Tuning a nanobody against the UPF0235 protein A3840_02065

The surface this nanobody covers is an exposed strand edge on UPF0235 protein A3840_02065, from Alphaproteobacteria, together with a largely hydrophobic patch between the strands and a helix. Every structure and effect described here is predicted, with no binding measurements involved.

Target: MQASGLILHVRVTPNAGRDAIMGVESRDDGTSVLRVRVAAVPDKGKANAALMALLARALDVPKSSLSLVSGETGRIKALAVKGDADLLAARARALA

Starting nanobody: EVQLVESGGGLVQAGGSLRLSCVASGITISNRIFAWYRQPPGNERDWVATIFLAITMYADSVKGRFTVSRDNAKNTLYLQMNSLEPEDTATYYCWDETNKIWGQGTLVTVSS

In silico complex, binder last:
Amino acid sequence: MQASGLILHVRVTPNAGRDAIMGVESRDDGTSVLRVRVAAVPDKGKANAALMALLARALDVPKSSLSLVSGETGRIKALAVKGDADLLAARARALA
Amino acid sequence: EVQLVESGGGLVQAGGSLRLSCVASGITISNRIFAWYRQPPGNERDWVATIFLAITMYADSVKGRFTVSRDNAKNTLYLQMNSLEPEDTATYYCWDETNKIWGQGTLVTVSS
């Protein structure tokens, strides 16, 4: 496999009691997302910043390795994660 | 019996778009690892994209242009191909990683 990263699909619940990764869920439309809770309010990018910081820590990558591909204003987001794709996929699978 | 059947291939001009489908029978596609591969004429099969759980992965040559997805209700995998280039000309196959089963392939020809 000749990939230099992966796309992680998440559903974010902002304004939660704490930051937490809650596992993978299948949605009604047949897609799967990683459920993520962030304490930050859903205001002016605060939830997005908290999400990216949490995921960077969980995947053991620099925050600069993550970028938002879609879902800037919605709860369903896609994030590009740069790095060794096999290693990152294994780390992301462990969060399920 | 597990079968994967690709469709949607054809002739398209450079810069154009196509959506390929892979209909699975004999298995459900949810929570399984599936991939798209392509075989250019006279060459080996090359990995294109993978989907499993909340993760999608792409070969560098197609990143940003191709999107893999699935519709569990239709038991169908998709490959949306945008900004097609002549180098994308190949027979495209879907691959079930769990059962080690290939589909029959669908030919995509991109003309300049």
């Amino acid at each position: 496999m000749q990939a230099s990263g992966l796309i992680l699909h998440v559903r974010v619940t902002p304004n939660a009691g704490r930051d937490a990764i809650m596992g993978v869920e299948s949605r009604d439309d047949g897609t799967s997302v990683l459920r993520v809770r962030v304490a930050a309010v859903p205001d002016k990018g605060k939830a997005n910043a908290a999400l990216m910081a949490l995921l960077a820590r969980a995947l053991d990558v620099p925050k600069s390795s993550l970028s938002l591909v879609s879902g800037e204003t919605g709860r369903i987001k896609a994030l590009a994660v740069k790095g060794d794709a096999d290693l990152l996929a294994a780390r992301a699978r462990a969060l399920a | 019996e597990v079968q994967l059947v690709e469709s949607g291939g054809g002739l398209v001009q450079a810069g154009g778009s196509l959506r390929l489908s892979c209909v699975a029978s004999g298995i459900t596609i949810s929570n399984r690892i599936f991939a798209w591969y392509r075989q250019p004429p006279g060459n080996e099969r090359d990995w294109v994209a993978t989907i499993f759980l909340a993760i999608t992965m792409y070969a560098d040559s197609v990143k940003g242009r191709f999107t893999v997805s699935r519709d569990n209700a239709k038991n169908t995998l998709y490959l949306q191909m945008n900004s097609l280039e002549p180098e994308d000309t190949a027979t495209y196959y879907c691959w079930d990683e769990t059962n080690k089963i290939w589909g029959q392939g669908t030919l995509v020809t991109v003309s300049s």

Numbering runs sequentially along each chain rather than following an antibody scheme. At the start, CDR2 makes most of the contacts. Binder A54 and T56 form backbone hydrogen bonds with target H9 and I7, like a paired strand, while binder I55 rests against target L6 and A92. Each trial mutates the template, meaning the best design so far, and is compared with it.

1. In this model, I33V + F52L + A54V + Y58R appears to leave the binder worse at binding the target. Binder V54 reaches further, adding target L8, V24 and S32, and L52 still meets target R93. However, R58 only grazes target I7, where tyrosine had packed, and V33 loses a faint contact with R93. The lost aromatic packing may be responsible, but no mutation is isolated.

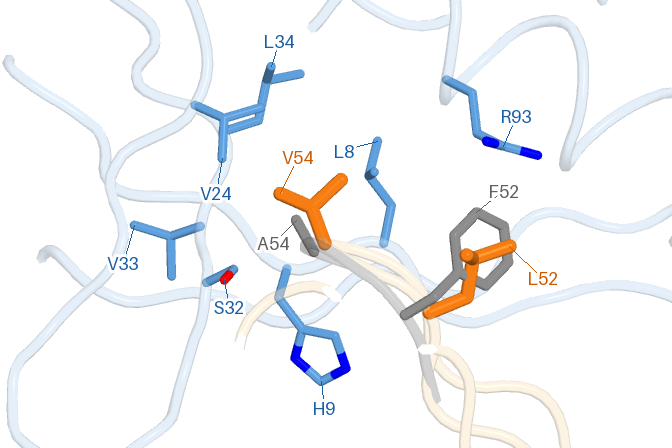
A54V and F52L near target L8, V24, L34 and R93, with old side chains gray, new ones orange and target residues blue. Throughout, dashed lines are the polar contacts of just the one model drawn; the text follows the consensus of the predictions, so the two can differ.

2. With N31G, binding to the target holds steady, per the model. This CDR1 asparagine only brushes target S26, and glycine makes no lasting contact, so the side chain seems to contribute little. The template stays unchanged.

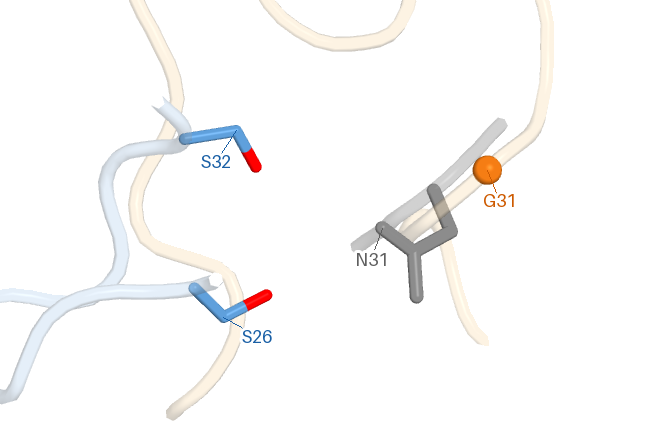
N31G beside target S26 and S32.

3. The predicted binding call for F52V + L53R + A54M + I55V is a large loss. This rewrites a CDR2 stretch that touched target R93, V24, V33, L34, L6 and A92. The variant cannot be placed reliably, so there are no new contacts to interpret. Putting a charged arginine beside target V24 and shortening binder I55 are both plausible costs.

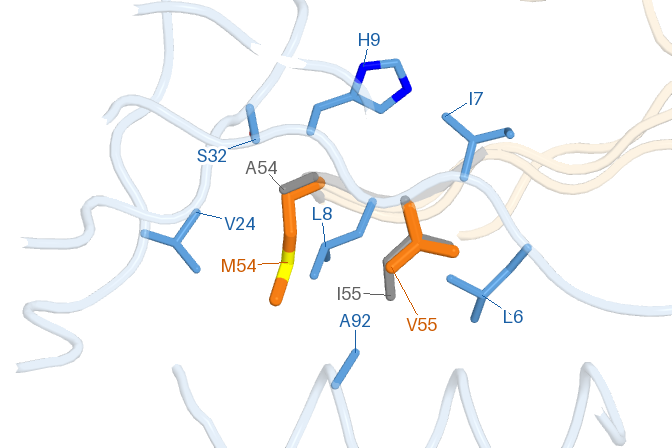
A54M and I55V among target L6, L8, V24 and A92.

4. The N31G + F34L + F52V + T56E variant is predicted to bind the target better, and becomes the template. Binder E56 keeps threonine's hydrogen bonds to target I7 and H9 and now also lies against H9, a reasonable partner for a carboxylate. V52 still meets target R93, while G31 and L34 in CDR1 make no steady contact. Elsewhere, binder M57 gains target A85 and A54 loses target L34. Glutamate is a tempting explanation, but the credit belongs to the set.

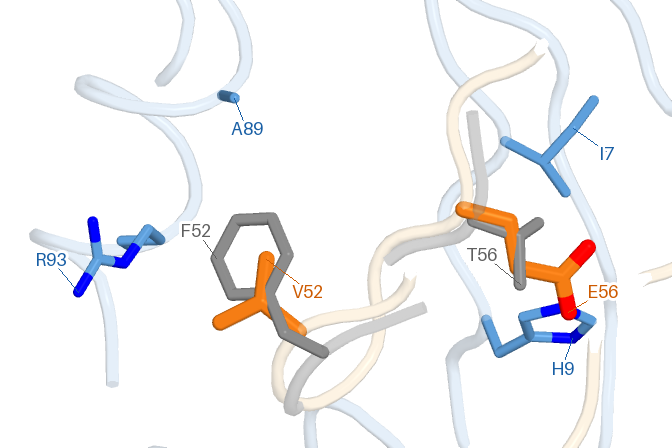
T56E and F52V with target I7, H9, A89 and R93.

5. The model says I33G strengthens the interface with the target. The CDR1 isoleucine had leaned on target R93, and glycine gives that up. In exchange, binder E97 in CDR3 forms a salt bridge with R93, and binder S30 hydrogen bonds to target S26. Removing the side chain probably makes room for the charge pair, or lets CDR1 settle differently. G33 is carried forward.

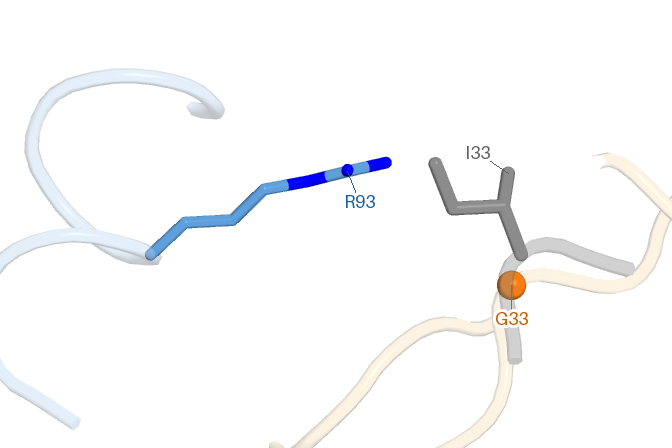
I33G beside target R93.

6. In this model, E56Y + E97W appears to leave the binder far worse at binding. The template's glutamates engage target H9 and R93 respectively, and both give way to bulky, uncharged rings. No dependable bound arrangement emerges, so lost polar pairing and crowding are only likely explanations.

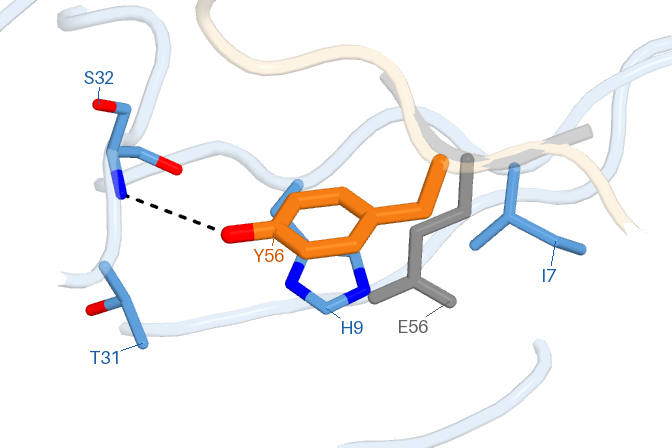
E56Y near target I7, H9, T31 and S32.

7. With I55V + M57Q + A59Y + E97R, binding drops sharply, per the model. In the template, binder I55 and M57 cover target L6 and nearby helix alanines, A59 skims target Q2, and E97 pairs with target R93. The variant's placement is uncertain. Plausibly, it thins the hydrophobic cover while setting one arginine against another.

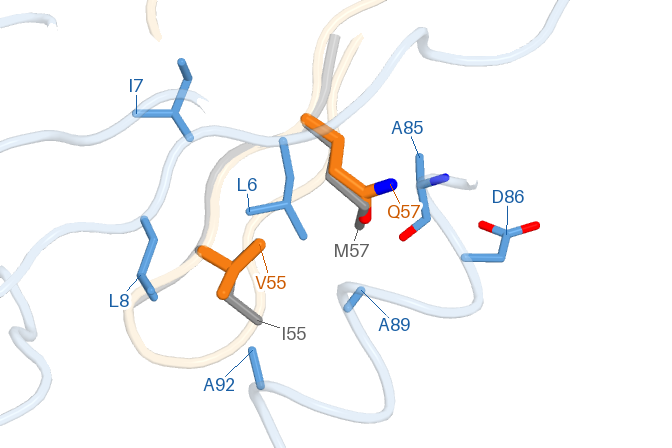
M57Q and I55V near target L6, A85, A89 and A92.

8. The computed binding call for A54M + N99T is a gain, and both join the template. Alanine's packing had been limited to target V33. Methionine keeps the backbone bond to target H9 and extends among L8, V24, V33, L34 and A92, although binder L53 lets go of V24. Position 99 in CDR3 has no steady contact before or after, so filling this hydrophobic pocket is the likelier cause, though it is not tested alone.

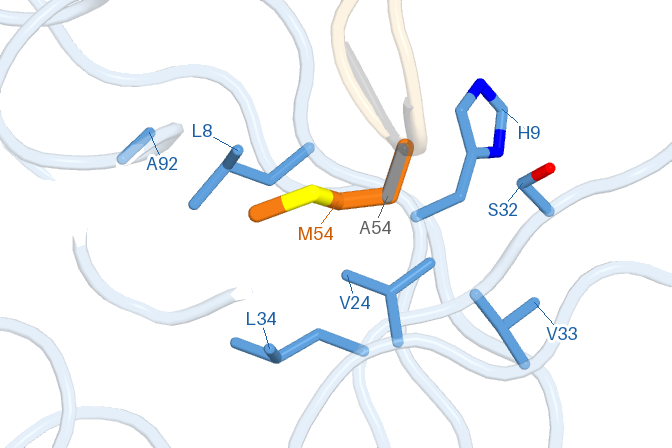
A54M among target L8, V24, V33, L34 and A92.

9. The I55V variant is predicted to bind the target worse. Valine still touches target L6 but no longer reaches A92 on the helix, and a new contact between binder M54 and target S32 does not make up for it. Isoleucine's extra carbon apparently helps span the gap from strand to helix.

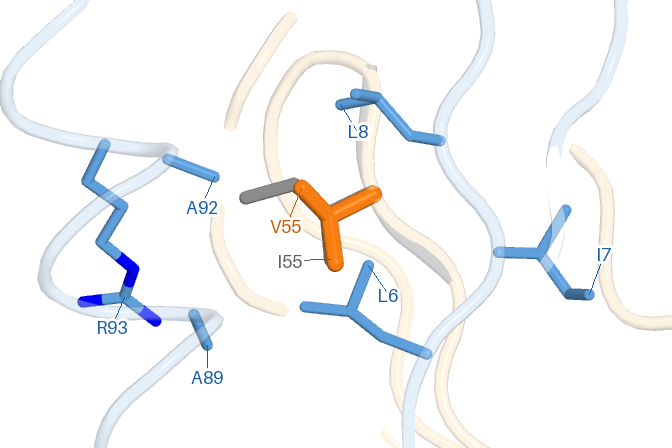
I55V near target L6, L8, A89 and A92.

10. The model says S30N leaves the interface about as strong as before. Asparagine hydrogen bonds to target S26 just as serine does, suggesting that either small polar side chain suits this CDR1 position. The template keeps S30.

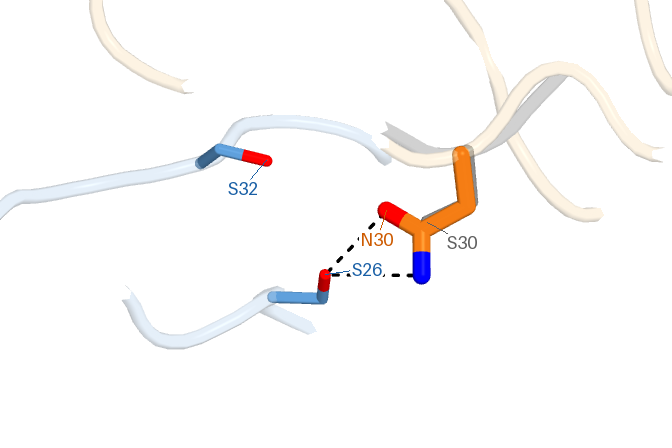
S30N beside target S26 and S32.

11. In this model, M54I appears to leave the binder much worse at binding. Isoleucine retains the backbone bond and most of the pocket contacts, and adds target S32, but misses A92. Binder L53 also loses target R93, while I55 gains A89. Since both side chains are hydrophobic, shape is the probable issue: isoleucine branches next to the backbone and lacks methionine's flexible reach.

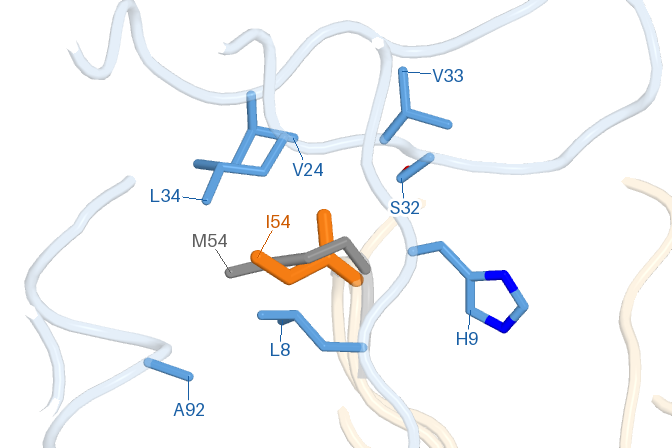
M54I among target L8, V24, S32, L34 and A92.

12. With M54F + I55M + E56M + Y58F, modelled binding drops steeply. Binder F54 touches the same pocket residues as methionine, M55 spreads onto target L8, A89 and R93, and position 58 stays marginal. M56 keeps the backbone bond to target I7 but loses the hydrogen bond to H9. That loss or a strained fit could matter, though the contacts do not explain so large a drop.

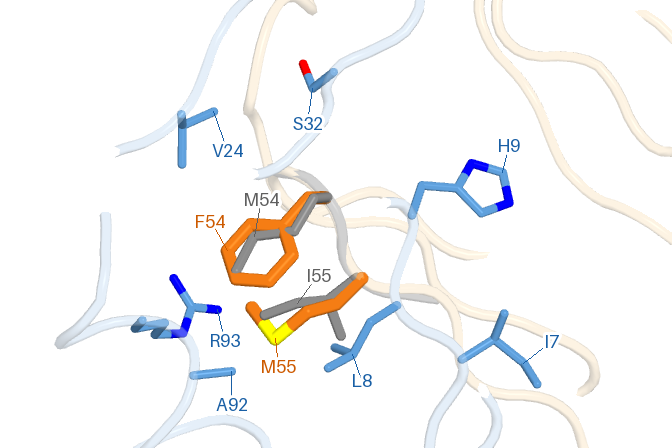
M54F and I55M near target L8, V24, A92 and R93.

13. The predicted binding call for V52F + M54A is a large loss. Both restore starting residues. Binder F52 adds target A89 alongside R93, and L53 regains target V24, but A54 withdraws from target L8, V24 and A92, touching only H9, S32, V33 and L34. The likely lesson is that extra contact nearby cannot pay for an underfilled pocket.

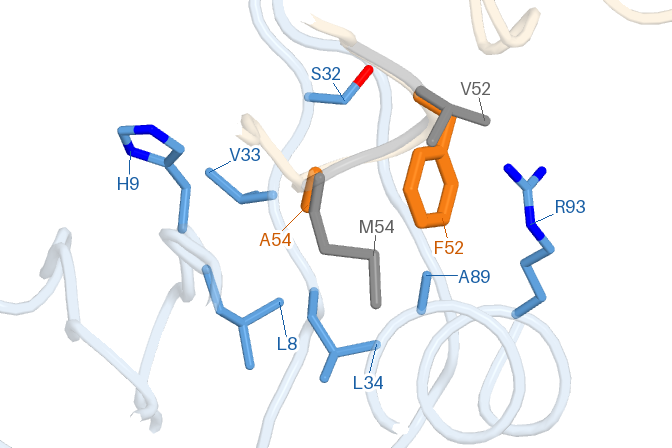
M54A and V52F with target L8, V33, L34, A89 and R93.

14. The L53K + E56I variant is expected to bind the target far worse. Binder L53 had rested against target R93, whereas lysine only skims S32 and A96, perhaps repelled by the arginine. I56 keeps the backbone pairing and still touches target H9, but its side chain cannot hydrogen bond. Binder Y58 gains packing against target I7. Either mutation could account for the loss.

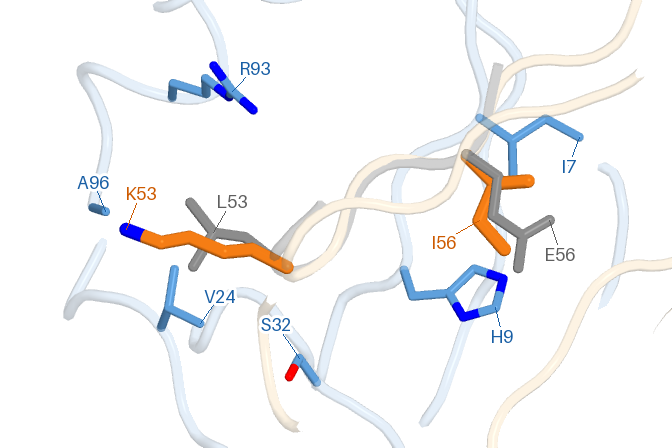
E56I and L53K near target I7, H9, S32, R93 and A96.

15. The model says S30F + M54W + I55V + A59Y greatly weakens the interface. Tryptophan reaches on to target V10 and L95 and hydrogen bonds to the A92 backbone, and Y59 settles against target Q2. However, F30 forfeits the hydrogen bond to target S26, V55 loses A92, and binder L53 shifts from target R93 to V24. I55V is already unfavorable alone, so tryptophan cannot be singled out.

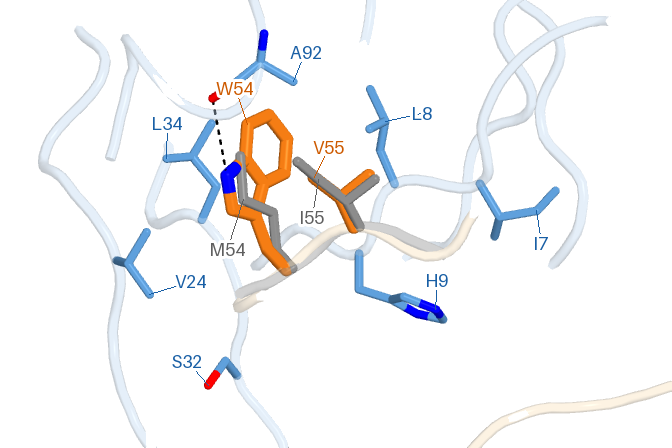
M54W and I55V among target L8, V24, L34 and A92.

16. In this model, E97P appears to leave the binder worse at binding. The salt bridge to target R93 disappears, proline finds no steady contact, and binder L53 also loses R93. This supports a role for the charge pair, although proline may additionally distort CDR3.

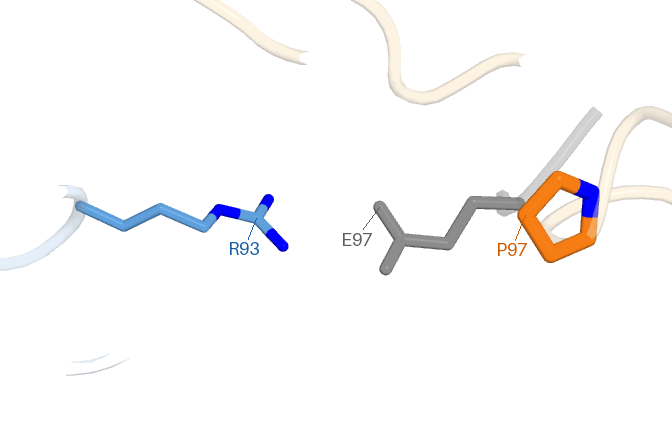
E97P beside target R93.

17. With G31L + V52S + I55S + A59V, binding falls heavily, per the model. Binder G31 and A59 had only glancing contacts, but V52 lay against target R93 and I55 against L6 and A92. The new complex is too uncertain to read. Small polar serines would presumably cover those surfaces poorly.

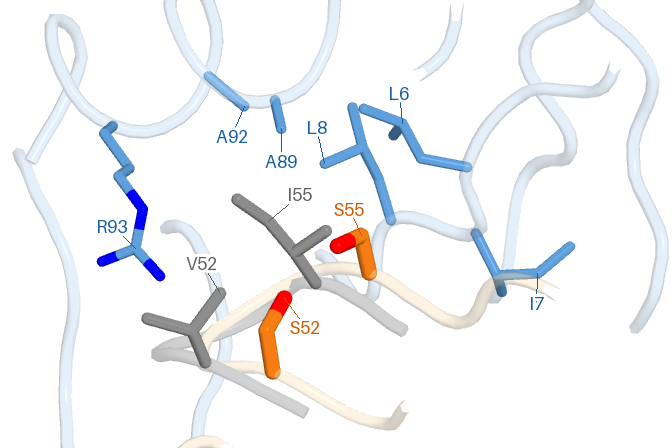
I55S and V52S near target L6, A92 and R93.

18. The computed binding call for S30F + L53V is a large loss. Binder F30 trades the hydrogen bond to target S26 for packing against S26 and G30, and the shorter V53 touches target V24 instead of R93. Both positions stay in contact, so the kind of contact seems to matter, though their effects cannot be separated.

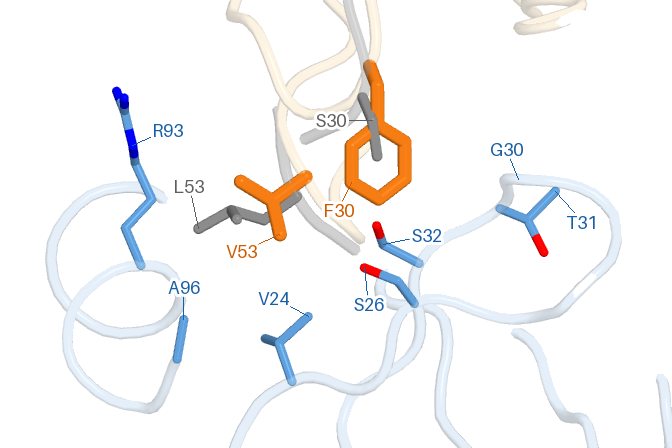
L53V and S30F with target V24, S26, G30 and R93.

19. The G31N + G33I + M54A + E56T variant is predicted to bind the target far worse. All are reversions. Binder I33 returns to target R93 and the E97 salt bridge vanishes, consistent with the two competing. A54 retreats to target V33 and L34, T56 keeps its hydrogen bonds but stops lying against H9, and N31 has no steady contact. Binder I55 gains target A89, apparently too little to compensate.

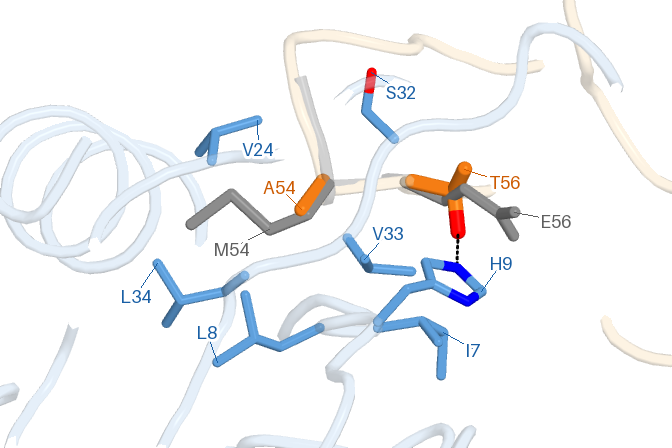
M54A and E56T near target I7, H9, V33 and L34.

The best design is the template from trial 8, carrying N31G + I33G + F34L + F52V + A54M + T56E + N99T. It is predicted to bind far better than the starting nanobody, and its interface is modelled with confidence.

Final nanobody: EVQLVESGGGLVQAGGSLRLSCVASGITISGRGLAWYRQPPGNERDWVATIVLMIEMYADSVKGRFTVSRDNAKNTLYLQMNSLEPEDTATYYCWDETTKIWGQGTLVTVSS

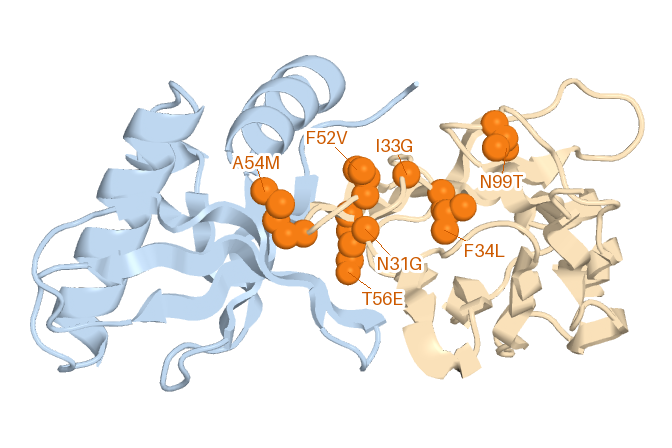
The whole final complex, with the target pale blue, the binder pale orange and side chains that differ from the start as orange spheres.

The predictions favor a binder whose CDR2 pairs its backbone with target I7 and H9 and fills the space between strands and helix. Binder position 54 does best with a long, unbranched methionine among target L8, V24, V33, L34 and A92. Position 55 prefers isoleucine to valine, bridging target L6 and A92, with binder M57 covering L6, A85 and A89 alongside. At 56, glutamate both hydrogen bonds to and lies against target H9, although its support comes only from combined mutations.

Around that core, the predictions favor meeting target R93 with binder V52 and L53 plus an acidic residue at 97, with glycine at 33 apparently leaving room. Serine or asparagine at 30 suits target S26. They argue against isoleucine at 54, shortening 55 and removing the charge at 97 and, less directly, against alanine at 54 or trading the hydrogen bonds at 30 and 56 for hydrophobic bulk.